# Designing a minibinder against the UPF0102 protein LBMAG06_06950: an interface review

Target, UPF0102 protein LBMAG06_06950 from Actinomycetota: MTAHERAVVRMARARWAEDLVASTYQRDGYEIIARNWHCREGELDIVAVLQEARVKTIVVVEVRARASNYFGSALESVTPAKQKKLRSAAKKFLAKQSINYSAVRFDVASVMGVKIEIVRDAF

Starting binder, a 93-residue minibinder: DDEEDLKIKAKVDDGEITTNVKISSDGKKEKKVKVKIDGNRLLVKANGHEFELEIDDDGRFKYNLAKDLTEEVLEIIQIVYIVVYIVLAKQKQ

Structure prediction before any mutation:
């Protein structure tokens, strides 16, 4: 495969991972309200909402597509610098919404082939 | 960041995609997947499985990936996802 073809496969895998993660959250009762939201501060892969009784939680999900033989944890793949960018982007996203919410949570999802590891409230 | 040893060969003929895929994690297995595209429907045949997938207006699969599926079926769906994405990317040149 050429370098271009490898880049296209990597993009396809990233899109697959995002769709698999989004489907998993929807199954678990979350509503997806944004995908691939971009601002100057950074990018949010998935933004979801969970309503539990009177508590509305905004959940930002960082999706990491990894090789099927990857052994690192999902959290270890998100650096402190990336965490700061995600928090800044989330603040900007929420400032533009007309949503009352009680909490914000950041999750990290690692996808290895067709398998998922999710670390909820990761940072 | 790690690149998987995923080797894909695909032929497109009259709206049918035939592909052979080696998956590096299982190294010894080759999957032959046939996909026929009919509008927004994908008719898939692979390893004795036959099923249909649908693409929505945004080009995403209308399929419940969290459904109770075997690992083998989910792997086939992933292959179809990747192959269709590659074919569509080439058509947009």

## The site and the starting interface

Every structure and every binding effect described here is inferred by computation; none has been observed in an experiment.

The site lies mostly on helical surface of the target between H4 and R27. Its nonpolar part includes V8, V9, M11, A12, W16 and L20. Charged residues surround and interrupt it: R6, R13, R15 and R27 are basic, while E5 and D19 are acidic. Two loop regions complete the site, one at S68 and N69, the other at G113 and V114.

The starting binder meets this surface with three elements. Its N-terminal loop lies near the target's basic residues and S68. A second loop, around binder residues 58 to 66, reaches R15, W16, D19 and L20. A long helix then runs from the neighborhood of W16 and V114, through Y81 and Y85, to V8, V9 and E5.

Each variant below is compared with the incumbent, the best design so far. At the outset that is the starting binder.

## The N-terminal loop and the two ends of the helix

Introducing E4→R + L65→Y into the binder is predicted to decrease its affinity for the target. In the incumbent, E4 lies at the edge of the contact with S68 and N69, and L65 sits against W16, D19 and L20. The new R4 only grazes the target's R6, and Y65 has no lasting contact. The binder's A66 also loses S23 and R27. Placing an arginine near another arginine is probably unhelpful, but the loss around L65 may matter as much, and the pair cannot be separated. The incumbent stays.

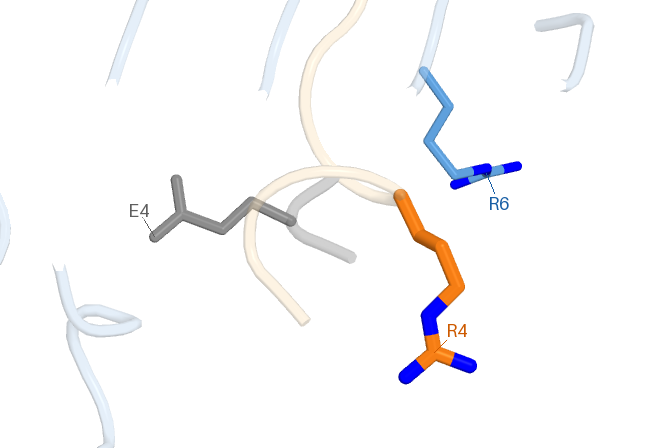
E4→R near the target's R6, with the old side chain in gray, the new one in orange and the target residue in blue; the old binder is laid onto the new pose. In every panel, a dashed line is a polar contact in that particular model; some don't hold up in repeat predictions, and the text doesn't count them.

D58→E + E71→Q + E75→I has no effect on predicted binding, to within the resolution of the comparison. D58 gives up the hydrogen bond its backbone makes to R15, and L65 loses W16 and D19. In partial exchange, Q71 and I75 both rest against V114, and nearby loop residues F61 and Y63 pick up contacts with D19 and W16. Gains and losses plausibly cancel. The incumbent is retained.

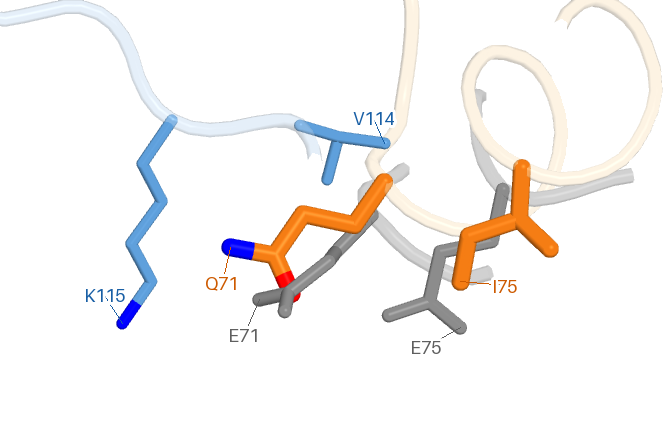
E71→Q and E75→I on the binder helix, beside the target's V114 and K115.

It is the D1→L variant whose binding to the target is assessed here, and that binding is predicted to be on par with that of the incumbent. D1 is a marginal residue that just reaches R66. L1 instead makes a backbone hydrogen bond to R13, and the binder's E3 gains contact with R6 and V9. The mutation removes an acidic side chain from a basic neighborhood, which may offset those gains. The incumbent does not change.

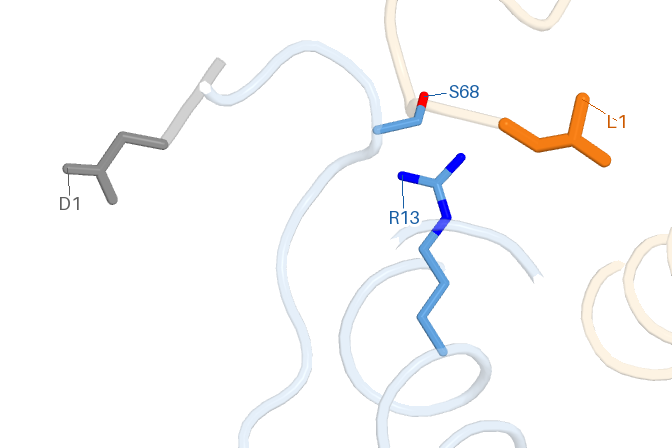
D1→L near the target's R13 and S68, with the old binder laid onto the new pose.

E4→T + E75→V + I86→F leaves the binder an equally good one, as far as the prediction can tell. T4 drops the slight contact that E4 had with S68 and N69, while V75 keeps the contact with V114. At the far end of the helix, I86 covers V8 and V9, whereas F86 sits against E5. L74 also loses W16, and I82 loses A12. These losses would suggest a weaker binder, so the contacts do not explain the level result. The starting design remains the incumbent.

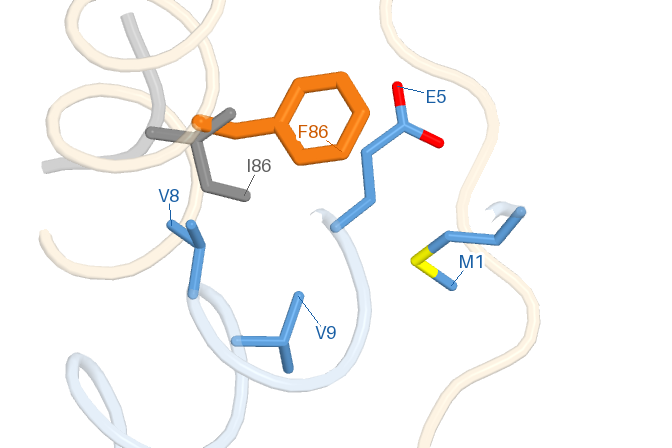
I86→F at the far end of the binder helix, with the target's M1, E5, V8 and V9.

## Around W16, from the loop and from the helix

Introducing E4→N + L65→V + E71→L into the binder is predicted to decrease its affinity for the target by a large margin. The model does not settle on a reliable placement for this variant, so its new contacts cannot be read. What is known is the starting point: L65 covers W16, D19 and L20, while E4 and E71 are peripheral. Valine is smaller than leucine and may fill that patch less well, but the three mutations come together and none can be singled out. The incumbent stands.

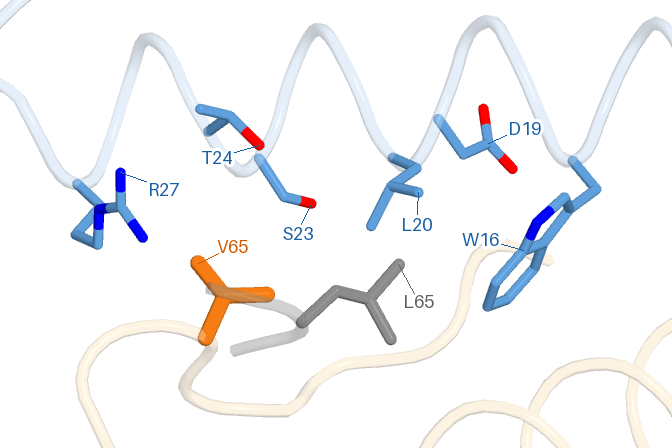
L65→V in the binder loop, with the target's W16, D19, L20, S23, T24 and R27.

A66→E + Q78→W + I82→W weakens predicted binding severely. Again there is no trustworthy placement to inspect. In the incumbent, A66 sits against S23 and R27, Q78 against W16, G113 and V114, and I82 against A12. The variant puts two large tryptophans on the helix face that meets the target, and their bulk may be hard to accommodate. The contacts cannot test that idea, nor show what A66→E contributes. The design is not carried forward.

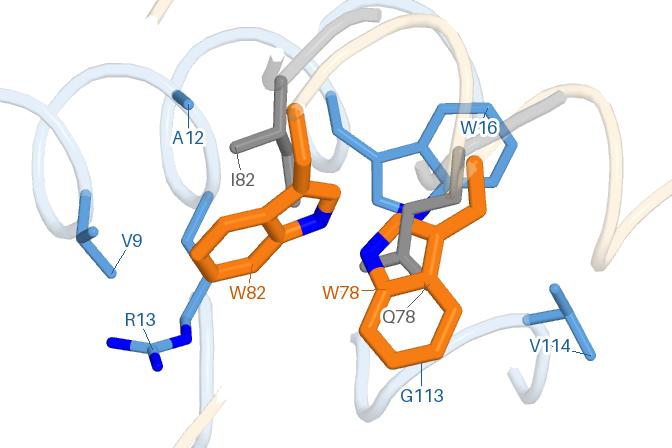
Q78→W and I82→W on the binder helix, with the target's V9, A12, R13, W16, G113 and V114.

It is the Q78→M variant whose binding to the target is assessed here, and that binding is predicted to be stronger than that of the incumbent. Residue 78 touches the same three target residues before and after: W16, G113 and V114. Since the partners do not change, the likely benefit is one of character, a nonpolar side chain replacing a polar one beside tryptophan and valine. Elsewhere, D5 gains contact with S68 and K90 loses its salt bridge with E5. This single mutation becomes the new incumbent.

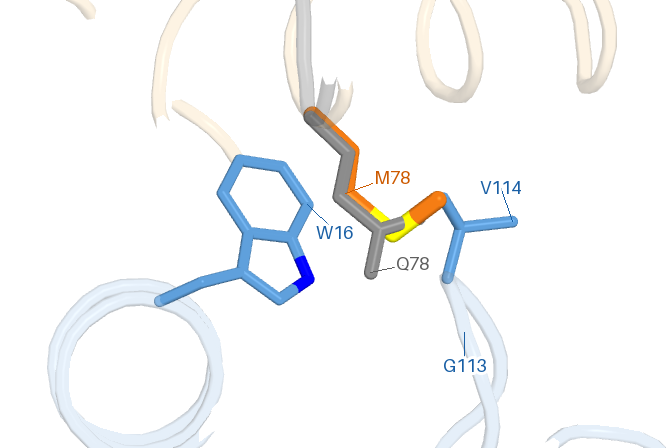
Q78→M on the binder helix, facing the target's W16, G113 and V114.

## The charged rim and the middle of the helix

E3→K + R60→H + L65→I leaves the binder a weaker one, by prediction. R60 sits uneasily in the incumbent: it forms a salt bridge with D19 but lies close to the like-charged R15 and R35. H60 rests on R15 and hydrogen-bonds to D19, which looks serviceable. I65, however, keeps no stable contact where L65 had covered W16, D19 and L20. That loss is a reasonable suspect, although E3→K also changes a charge near the target. The Q78→M design remains the incumbent.

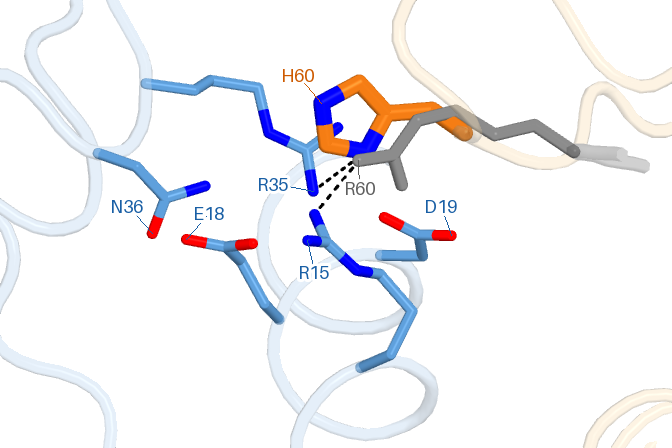
R60→H in the binder loop, with the target's R15, E18, D19, R35 and N36.

Introducing D5→T + M78→F + Y81→W into the binder is predicted to decrease its affinity for the target greatly. F78 keeps all three partners of M78. W81 still covers R15, W16 and D19 and adds A12, but it loses the hydrogen bond that Y81 makes to D19. T5 keeps only S68, giving up the salt bridge with R13 and the hydrogen bonds to S68. The lost polar and charged pairings may outweigh the added aromatic surface, though the share of each mutation is unknown. The incumbent is kept.

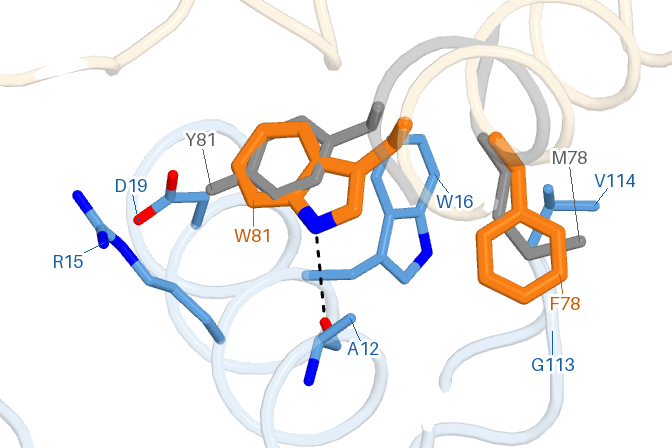
M78→F and Y81→W on the binder helix, with the target's A12, R15, W16, D19, G113 and V114.

L65→F has no appreciable effect on predicted binding. L65 touches W16, D19 and L20; F65 stays on W16 and L20 and exchanges D19 for S23. Both side chains are nonpolar and both cover the tryptophan, which probably accounts for the similar result. D5 also loses contact with A67. With no clear gain, leucine stays in the incumbent.

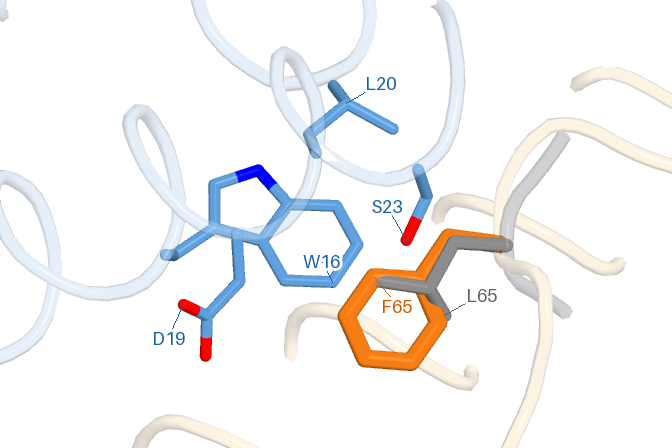
L65→F in the binder loop, with the target's W16, D19, L20 and S23.

## The start of the helix, facing W16 and V114

It is the L74→K + E75→K + I77→V variant whose binding to the target is assessed here, and that binding is predicted to be weaker than that of the incumbent. K74 holds V114 but loses W16, while K75 keeps V114 and V77 keeps W16. A charged lysine is probably a poorer match than leucine for this nonpolar patch. The N-terminal loop changes too, with D5 losing its salt bridge to R13, so the mutations on the helix may not be the whole story. The incumbent does not move.

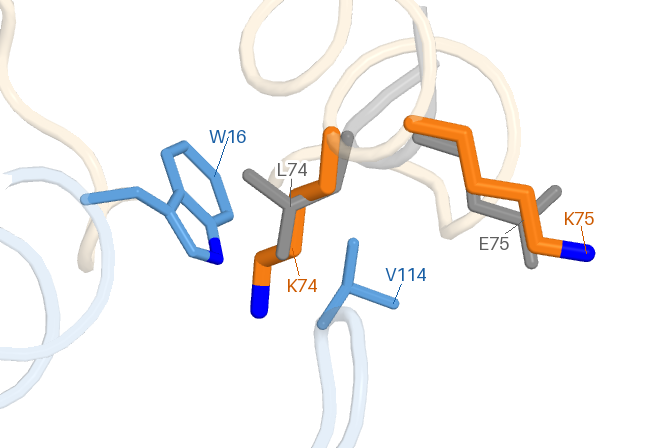
L74→K and E75→K at the start of the binder helix, with the target's W16 and V114.

D1→Y + L74→Y + M78→W leaves the binder a far weaker one, according to the prediction. No dependable arrangement of the complex emerges, so the replacements cannot be assigned contacts. In the incumbent, L74 and M78 lie together over W16 and V114, and D1 is peripheral. Two larger aromatic side chains in that shared space may crowd it, but this remains a guess, and the effect cannot be divided among the three. The Q78→M design is still the one to beat.

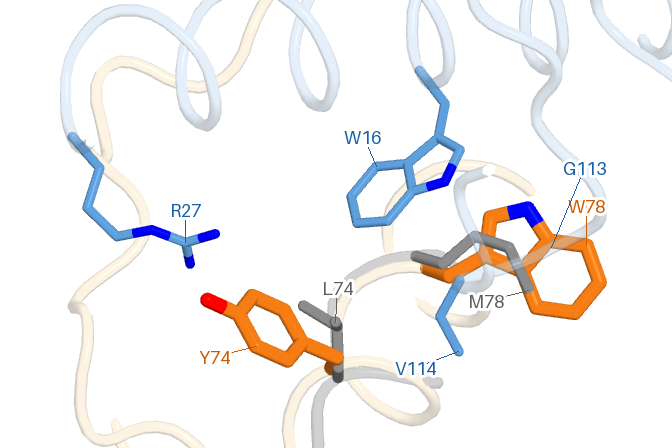
L74→Y and M78→W on the binder helix, with the target's W16, R27, G113 and V114.

## The R15 rim and the far end of the helix

Introducing R60→Y + Y63→P + I86→L into the binder is predicted to increase its affinity for the target. Y60 rests on R15 without the positive charge of R60, though the salt bridge with D19 is given up. P63 sits against D19, where Y63 had little contact beyond the edge of S23. L86 covers E5, V8 and V9, where I86 held only V9. Relief of like charge near R15 and R35 is a plausible contribution, but the three mutations are not tested separately. Together they form the new incumbent.

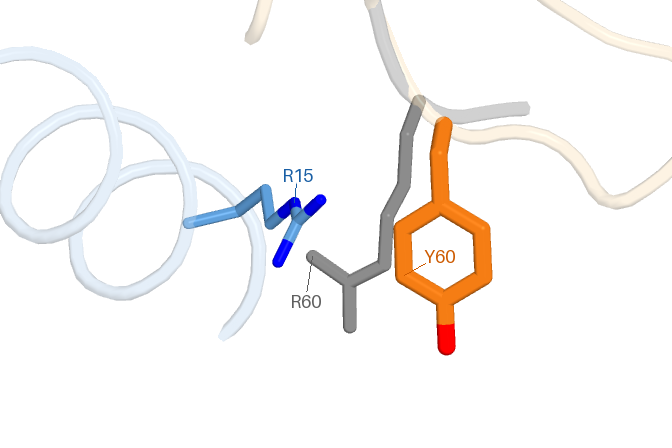
R60→Y beside the target's R15, with the old binder laid onto the new pose.

Y85→T weakens predicted binding severely, and here a single mutation is responsible. Y85 spans M11, A12 and R15 from the middle of the helix. T85 retains only A12, and P63 loses its contact with D19 as well. Threonine is much smaller and has no aromatic ring, so it probably leaves much of this surface uncovered. The incumbent keeps its tyrosine.

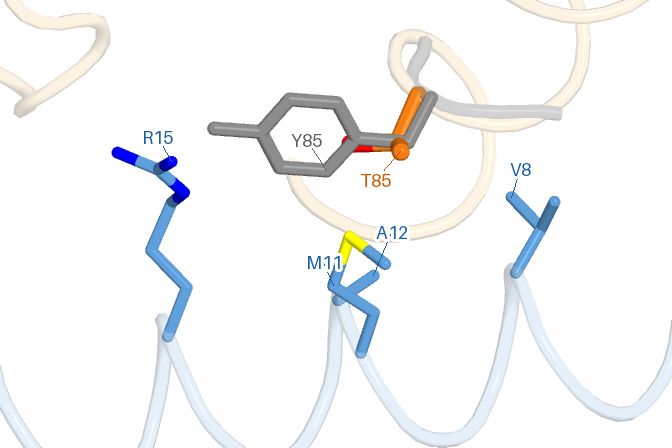
Y85→T on the binder helix, with the target's V8, M11, A12 and R15.

It is the L6→I + T19→A variant whose binding to the target is assessed here, and that binding is predicted to be stronger than that of the incumbent. The contacts offer little explanation. I6 stays at the margin, near M1, V9 and R13; residue 19 does not touch the target before or after; and M78 even loses V114. Which mutation helps, and how, is left open. The pair is carried forward as the new incumbent.

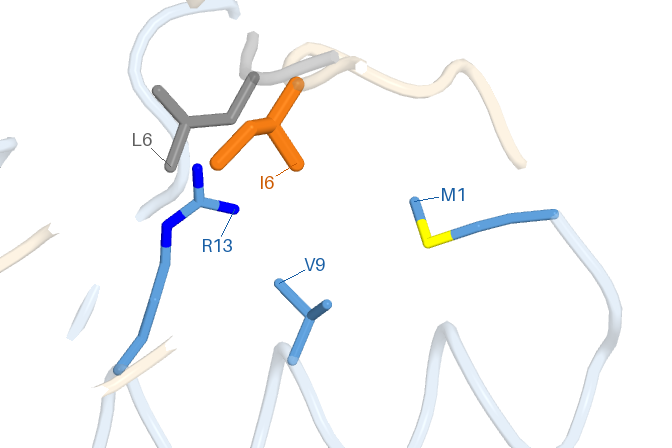
L6→I on a binder strand, near the target's M1, V9 and R13.

## The loop over D19 and the C-terminus

P63→F + Q93→G leaves the binder a weaker one, by prediction. F63 touches more of the target than P63 does, reaching W16, L20 and S23 as well as D19. Yet L65 loses W16 and D19, Y85 loses its hydrogen bond to R15, and G93 cannot replace the side chain of Q93, which hydrogen-bonds to H4. The new aromatic contact apparently does not repay these losses, whichever mutation causes them. The incumbent holds.

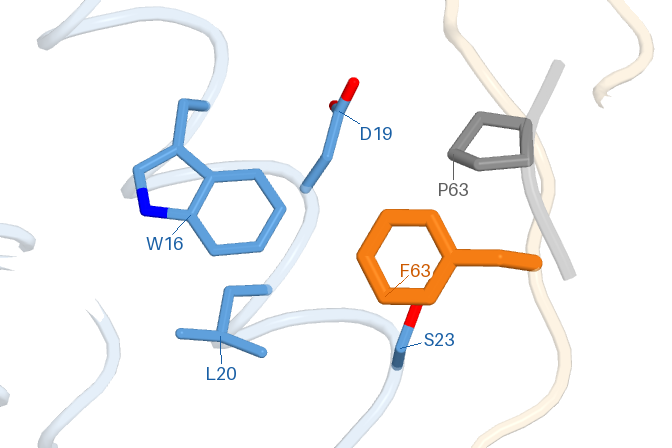
P63→F in the binder loop, with the target's W16, D19, L20 and S23.

Introducing F61→K + P63→D + L65→Q into the binder is predicted to decrease its affinity for the target by a wide margin. None of the three new side chains keeps a lasting contact, whereas P63 had covered D19 and L65 had covered W16, D19, L20 and S23. The binder also shifts on the target, and Y60 loses R15. An acidic residue near D19 and a polar one over W16 and L20 are both likely to be unfavorable, but their effects cannot be separated. The incumbent is unchanged.

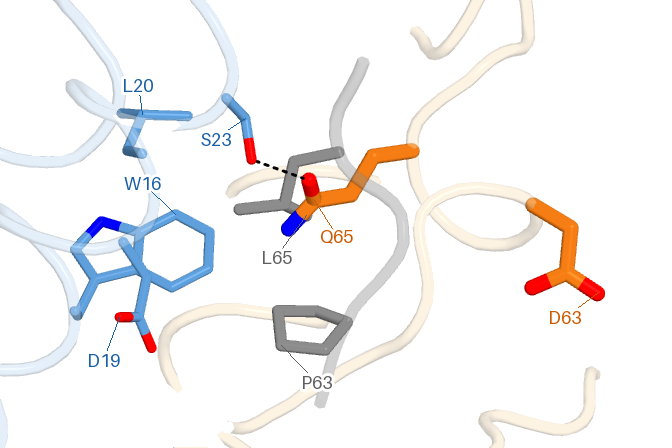
P63→D and L65→Q in the binder loop, with the target's W16, D19, L20 and S23.

## The selected design

The best design overall is the one completed by L6→I + T19→A. Relative to the starting binder it carries L6→I, T19→A, R60→Y, Y63→P, Q78→M and I86→L, and it is predicted to bind far better.

Final binder: DDEEDIKIKAKVDDGEITANVKISSDGKKEKKVKVKIDGNRLLVKANGHEFELEIDDDGYFKPNLAKDLTEEVLEIIMIVYIVVYLVLAKQKQ

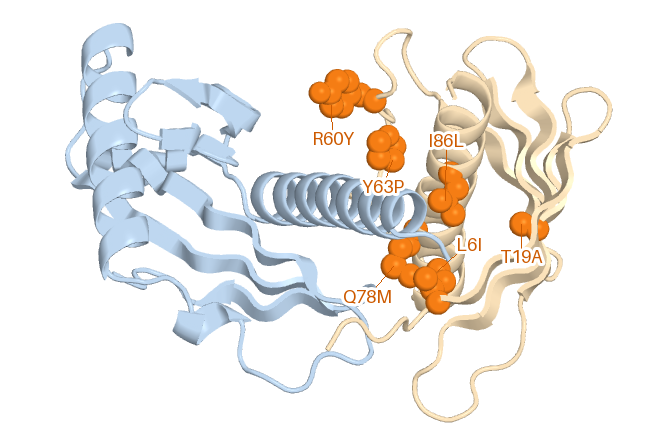
The whole final complex, with the target in pale blue, the binder in pale orange and the side chains that differ from the start as orange spheres.

## What this target wants from a binder

The predictions favor a nonpolar center with polar and charged contacts around it. The center is the target's W16, with L20 and V114 beside it. Binder residues 65, 74, 77 and 78 cover this area and should stay nonpolar. At 65, leucine and phenylalanine are predicted to be equivalent, while tyrosine, valine, isoleucine and glutamine appear only in weaker variants, always with other mutations. At 78, methionine is the best-supported choice, since it is tested alone against glutamine. Tryptophan there occurs only in two much weaker combinations, so it is a risk rather than a proven fault.

Along the helix, Y85 is the clearest requirement: an aromatic side chain that spans M11, A12 and R15, whose replacement by threonine alone is costly in the model. Y81 deserves similar care for its contact with W16 and its hydrogen bond to D19, though its replacement was never isolated. Position 86 suits a nonpolar side chain over V8 and V9, with leucine part of a favorable combination. Position 75 is more tolerant, since isoleucine and valine both appear in variants that match the incumbent.

At the rim, charge deserves attention. D5 is worth keeping opposite R13. Near R15 and R35, an uncharged aromatic at position 60 looks preferable to arginine, with the caution that tyrosine arrived there alongside two other mutations. Near D19, proline at 63 belongs to the best design, while phenylalanine and aspartate accompany weaker ones.

The things to avoid are polar or charged side chains over W16, extra positive charge beside the target's arginines, extra negative charge beside D19, and the loss of Y85. Contact number alone is a poor guide: F63 touches more of the target in a weaker variant, and L6→I + T19→A is predicted to help with almost no change at the interface.